Engineer: This site asks a binder to handle charged and aromatic groups side by side: arginine, lysine and acidic residues lie among tyrosines and histidines, on a surface of helices and loops. The target is a thioredoxin-related protein from an unclassified Mucilaginibacter, and the binder is a helical minibinder of 85 residues.

The target sequence is: MKKILVFLSLIIIAGCSQAQDAAVKNPSPSIQNIPAFHILSKDSVYITNANLKKGKAVMFVYFSPDCSHCQRLMYELKPHITDFKNIQIVLVTFTQINMLKMLKEFHRDYVFAAQPNVLMGTEYPDYKIQRYYSVATTPYIAIYGRNGKLVEAFDKSPKVPELIAAVKKAE

The starting binder is: SEERRKKMRALFRILDAVMKFFAQGGEEDFEKLLEIIRKVIENNPELEDIDPKKLAKKLKKILKAHRDDKDEVQYQVFEELEELL

How do they meet?

Analyst: Every structure and every verdict on binding here comes from prediction, and none is measured. The binder uses helices 1 and 4. From helix 1, Phe12 rests against target Gln71, Arg72, Tyr75 and Tyr110, while Leu15 and Asp16 meet target Tyr75. From helix 4, Tyr75 and Phe78 lie against target Arg72, and Glu72 and Glu79 form salt bridges with target Lys159 and Arg72, respectively. Note that both chains have a Tyr75.

Engineer: Take the best design so far as the baseline for each mutant. What does binder Phe12→Lys do?

Analyst: Predicted affinity is lower. The phenyl ring sits among target Gln71, Arg72, Tyr75 and Tyr110, and with lysine there is no reliable model of the complex, so no new contacts can be read. Losing a flat hydrophobic face and putting a positive charge near target Arg72 are both plausible costs.

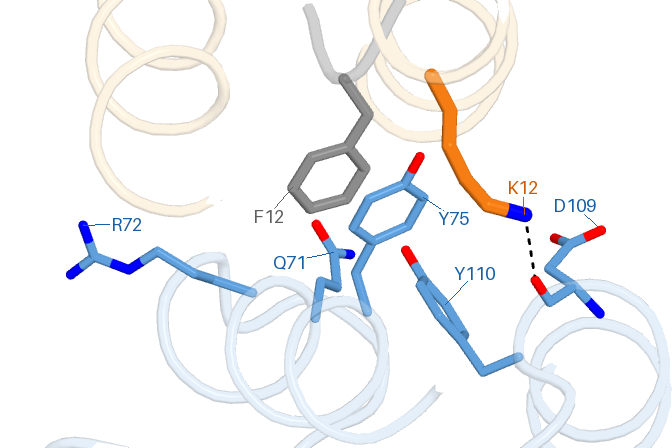
Binder Phe12→Lys, with the old side chain in gray, the new one in orange, and target Gln71, Arg72, Tyr75, Asp109 and Tyr110 in blue. Each close-up shows one of several predicted models, with close polar atoms joined by dashes; the discussion ignores those that don't recur across predictions.

Engineer: What about Tyr75→Arg, on the binder's helix 4?

Analyst: It reduces predicted binding. The tyrosine lies against target Arg72 and Lys159, whose long, positively charged side chains can associate well with an aromatic ring. The mutant cannot be placed with confidence. Arginine would add a like charge to that patch, which this baseline may be unable to absorb.

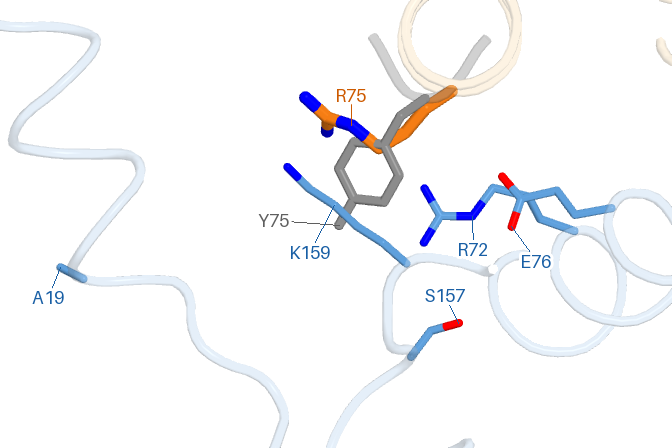
Binder Tyr75→Arg, shown with target Ala19, Arg72, Glu76, Ser157 and Lys159.

Engineer: And Glu72→Ser, on the same helix?

Analyst: That substitution is predicted to be harmful. The glutamate forms a salt bridge with target Lys159. The mutant's binding geometry is uncertain, but serine is short and neutral, so loss of the charge pair is a reasonable explanation.

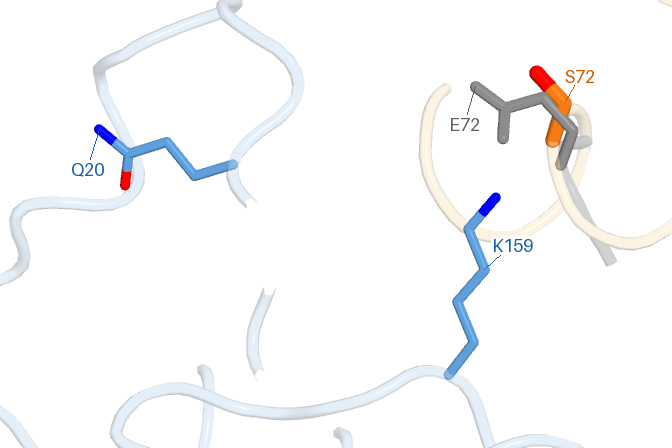
Binder Glu72→Ser, shown with target Gln20 and Lys159.

Engineer: How does Asp16→Asn fare in binder helix 1?

Analyst: Predicted binding is reduced. The aspartate touches target Tyr75 and hydrogen-bonds to it, while the asparagine mutant has no dependable bound arrangement. The side chains are almost the same size, which suggests that the charge matters, perhaps because a carboxylate accepts a hydrogen bond from a tyrosine hydroxyl more strongly than an amide does.

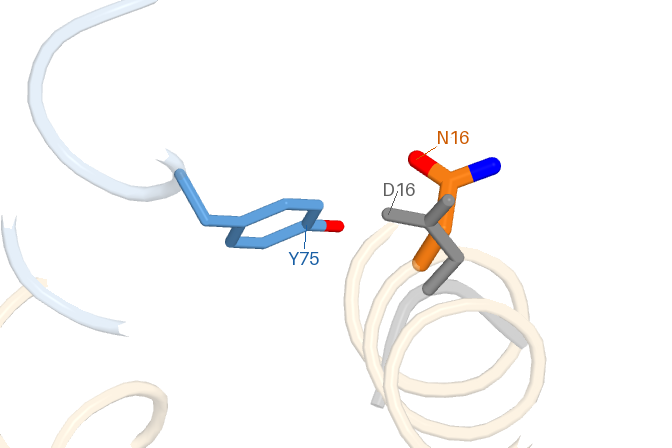
Binder Asp16→Asn beside target Tyr75.

Engineer: What happens with Phe78→Asp in binder helix 4?

Analyst: The mutant has lower predicted affinity. The ring covers target Ser68 and Arg72, and where the aspartate would sit is unresolved. An acid might seem a natural partner for arginine, but any such attraction apparently fails to replace the broad packing surface of phenylalanine.

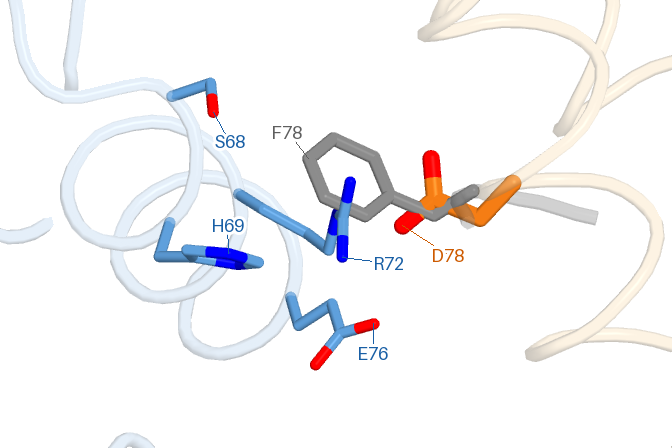
Binder Phe78→Asp, shown with target Ser68, His69, Arg72 and Glu76.

Engineer: What does the binder make of Phe12→Tyr?

Analyst: Predicted affinity is lower, so the starting design remains the baseline. Tyrosine retains the ring that meets target Gln71, Arg72, Tyr75 and Tyr110, yet no trustworthy complex emerges. The added hydroxyl may crowd the site or be buried without a partner. Being aromatic does not seem to be enough.

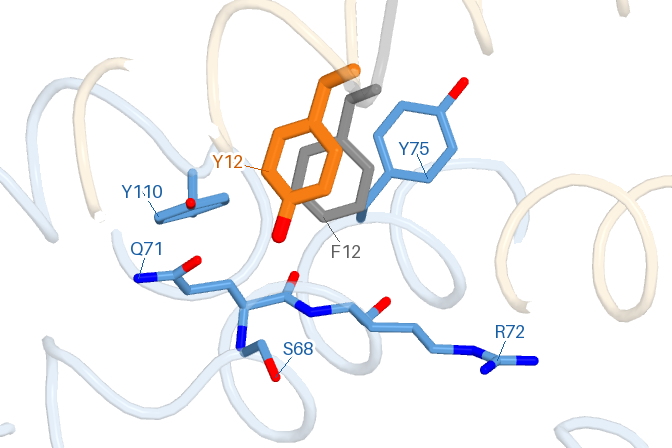
Binder Phe12→Tyr, shown with target Ser68, Gln71, Arg72, Tyr75 and Tyr110.

Engineer: And Phe21→Val, farther along binder helix 1?

Analyst: Predicted binding is improved, and Val21 enters the baseline. Neither side chain keeps a contact with the target. Elsewhere, binder Glu79 gains a hydrogen bond to target His69, and binder Arg5 stops packing against target Asp66. The smaller residue may alter how the binder's helices settle together, but the contacts do not establish the cause.

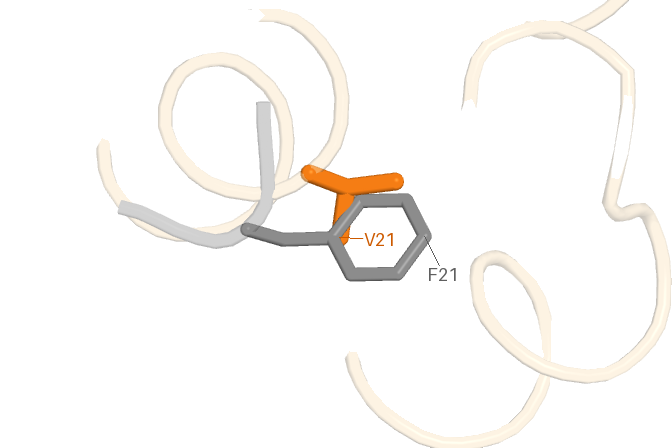
Binder Phe21→Val, with no target residue near enough to be drawn.

Engineer: With Val21 in place, what does binder Phe12→Lys do?

Analyst: Predicted affinity is far lower. In this baseline the ring still sits among target Gln71, Arg72, Tyr75 and Tyr110, and lysine again leaves the docking undefined. Whatever Val21 contributes, it does not appear to make that ring dispensable.

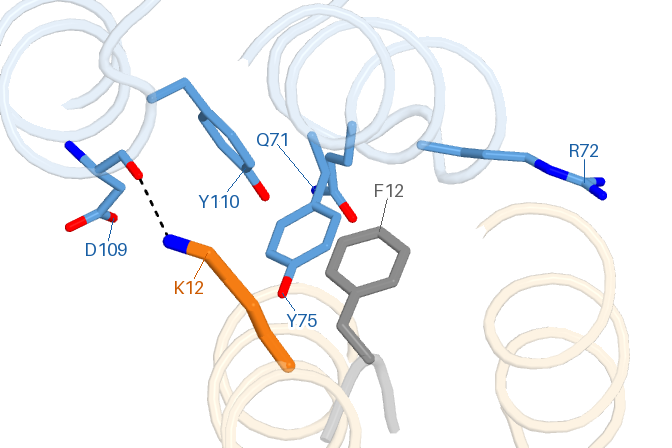
Binder Phe12→Lys, shown with target Gln71, Arg72, Tyr75, Asp109 and Tyr110.

Engineer: How about its neighbor in the helix, Leu11→Lys?

Analyst: This is predicted to be very harmful. Leu11 has no persistent contact with the target, and the mutant gives no credible complex, so direct contacts do not explain the loss. The leucine may support the binder's own hydrophobic packing, where a charge would be costly.

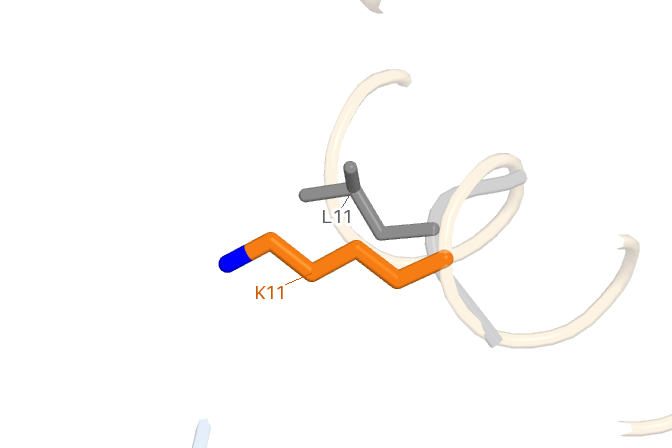
Binder Leu11→Lys, with no target residue within drawing distance.

Engineer: What is the result of binder Glu72→Lys?

Analyst: Predicted binding is greatly reduced. Glutamate pairs with target Lys159, whereas lysine would face it with a like charge. That repulsion is an inference, since the mutant's position is uncertain. Together with the serine result, it points to a preference for an acid here.

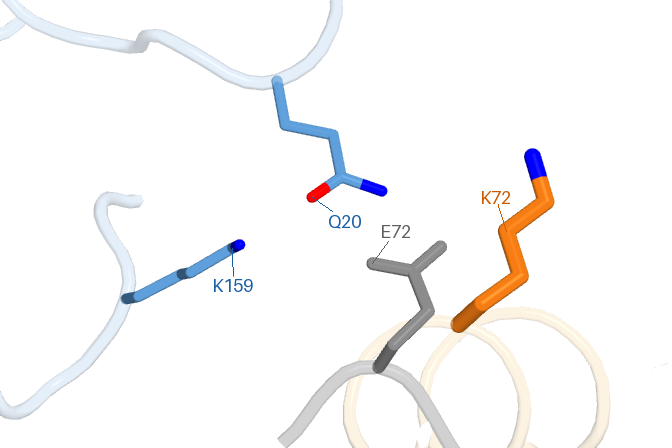
Binder Glu72→Lys, shown with target Gln20 and Lys159.

Engineer: And binder Phe12→Met?

Analyst: It lowers predicted affinity, and the baseline stays as it is. No reliable model shows methionine taking over the ring's contacts with target Gln71, Arg72, Tyr75 and Tyr110. Methionine is hydrophobic but flexible, with no flat face. Taken with lysine and tyrosine, this suggests that the site prefers a rigid ring with no polar group.

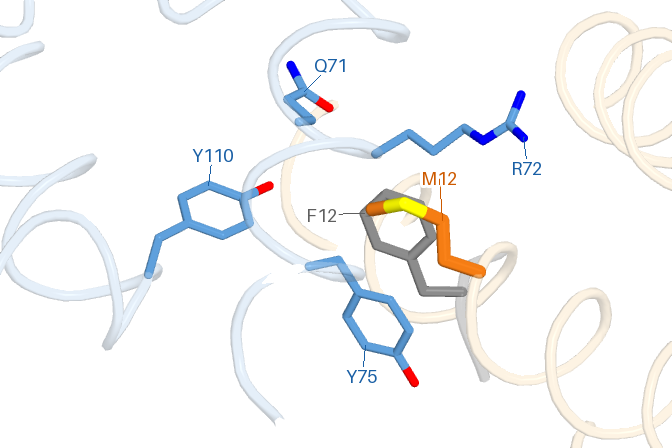
Binder Phe12→Met among target Gln71, Arg72, Tyr75 and Tyr110.

Engineer: What about Leu15→Met, a turn along the same binder helix?

Analyst: Predicted affinity is higher, so Met15 is carried forward with Val21. In the preceding baseline, leucine only grazes target Tyr75, while methionine lies against it. Its longer, unbranched chain probably reaches the ring more easily, and sulfur interacts favorably with aromatic groups. Binder Glu79 also trades its hydrogen bond to target His69 for a salt bridge with target Arg72, which may contribute.

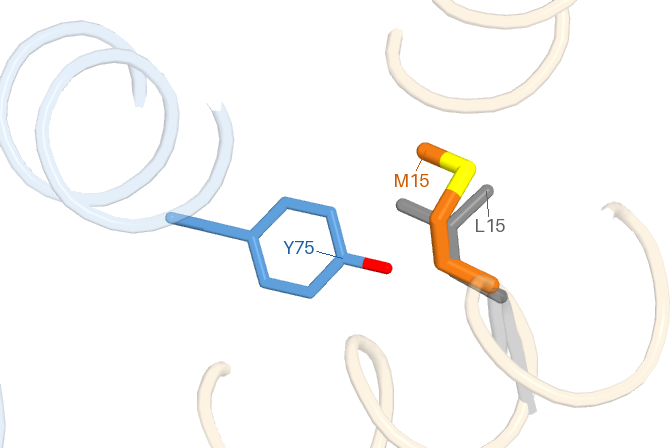
Binder Leu15→Met beside target Tyr75.

Engineer: How does binder Leu11→Lys fare on this baseline?

Analyst: Predicted binding is sharply reduced. As before, the leucine makes no lasting target contact and the mutant cannot be docked convincingly. The repeat is consistent with a structural role for Leu11, though it does not prove one.

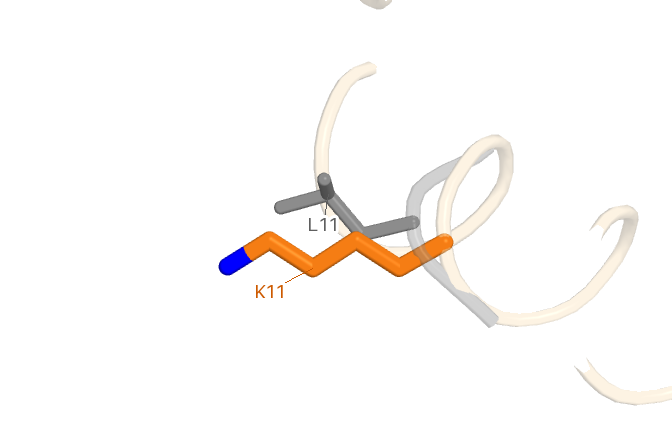
Binder Leu11→Lys, with no target residue close enough to appear.

Engineer: And binder Tyr75→Arg, with Met15 and Val21 present?

Analyst: Predicted binding is essentially unchanged, and the baseline keeps tyrosine. Arginine preserves the tyrosine's packing against target Arg72, although like charges now sit close together. The salt bridges from binder Glu72 to target Lys159 and from binder Glu79 to target Arg72 disappear, as does the hydrogen bond from binder Glu82 to target His69. Those losses do not explain a neutral result. Since this substitution is predicted to be harmful in the starting design, the present baseline may simply be more tolerant.

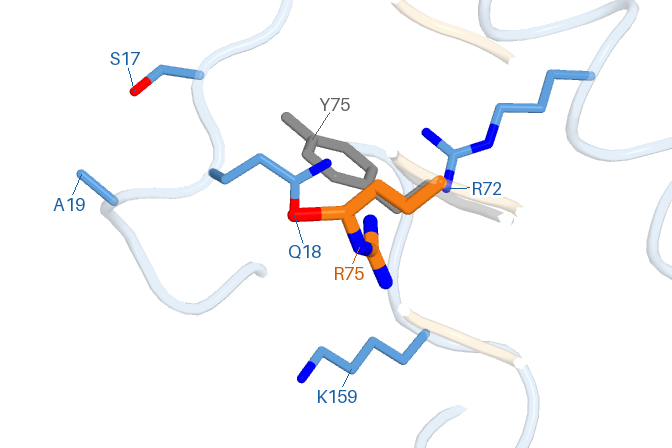
Binder Tyr75→Arg, shown with target Ser17, Gln18, Ala19, Arg72 and Lys159.

Engineer: What does binder Phe12→Lys do on that same baseline?

Analyst: Predicted affinity is much lower. The ring that meets target Gln71, Arg72, Tyr75 and Tyr110 is gone, and no well-defined complex remains. Lysine is predicted to be harmful here on all three baselines, which argues that this packing is central to the interface.

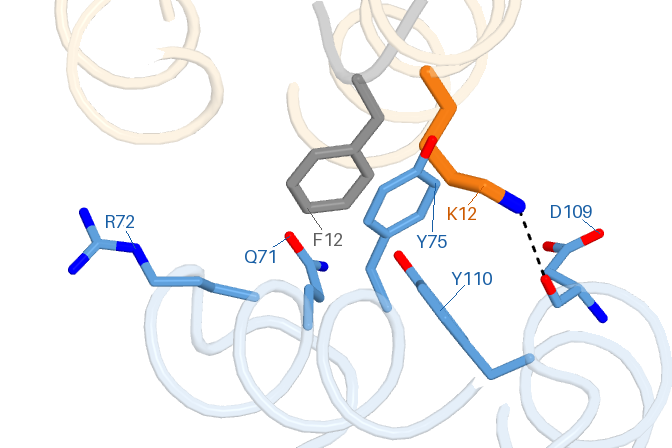
Binder Phe12→Lys, drawn with target Gln71, Arg72, Tyr75, Asp109 and Tyr110.

Engineer: What about Gln74→Ile in binder helix 4?

Analyst: Predicted binding is greatly improved, and Ile74 joins the baseline. Glutamine only brushes target Arg72, Tyr75 and Glu76, and isoleucine only brushes Glu76, so its own contact hardly accounts for the gain. Elsewhere, binder Met8 gains packing against target Ser68 and Arg72, and binder Asp71 gains a hydrogen bond to target His80. Close approaches of like charges vanish between binder Glu2 and target Glu105, and between binder Arg9 and target Arg108, although binder Arg5 also loses its salt bridge to target Glu105. One reading is that the branched, nonpolar side chain changes how the helices pack and seats the binder more favorably.

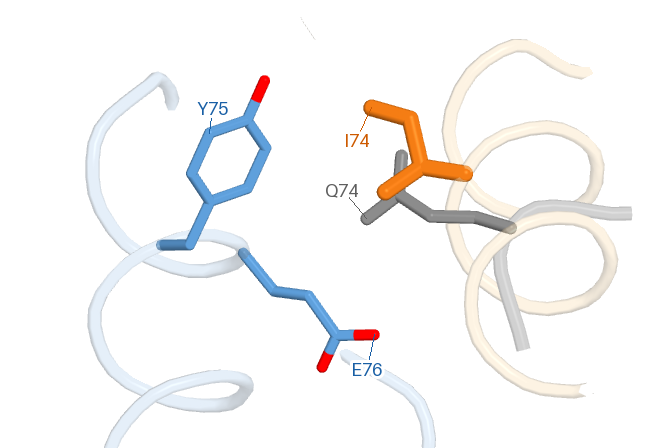
Binder Gln74→Ile, shown with target Tyr75 and Glu76.

Engineer: Which design is best overall?

Analyst: The one carrying Leu15→Met, Phe21→Val and Gln74→Ile. Its predicted affinity is far higher than that of the starting design, and its interface is modelled with confidence.

Its sequence is: SEERRKKMRALFRIMDAVMKVFAQGGEEDFEKLLEIIRKVIENNPELEDIDPKKLAKKLKKILKAHRDDKDEVIYQVFEELEELL

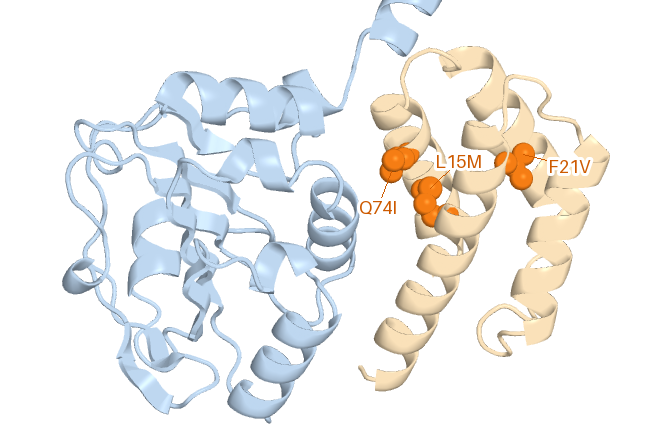
The whole final complex, with the target in pale blue, the binder in pale orange, and the substituted side chains Met15, Val21 and Ile74 as orange spheres.

Engineer: So what does this target want from a binder?

Analyst: The predictions favor hydrophobic and aromatic packing around target Arg72 and Tyr75, bordered by acids. On binder helix 1, that means phenylalanine at 12, with methionine at 15 and aspartate at 16 to engage target Tyr75. On helix 4, they favor glutamate at 72 opposite target Lys159, and phenylalanine at 78, which in the final model lies against target Arg72, Tyr75 and Glu76. Tyrosine suits binder position 75, where arginine is predicted to be harmless at best. Binder Met8, Asp71, Glu79 and Glu82 add modelled contacts, though no substitution tests them.

Positions with little or no target contact matter too: the predictions prefer leucine at 11, valine at 21 and isoleucine at 74. They argue against lysine at binder positions 11, 12 or 72, against removing the negative charge at 16 or 72, against aspartate at 78, and against exchanging Phe12 even for residues as similar as tyrosine or methionine.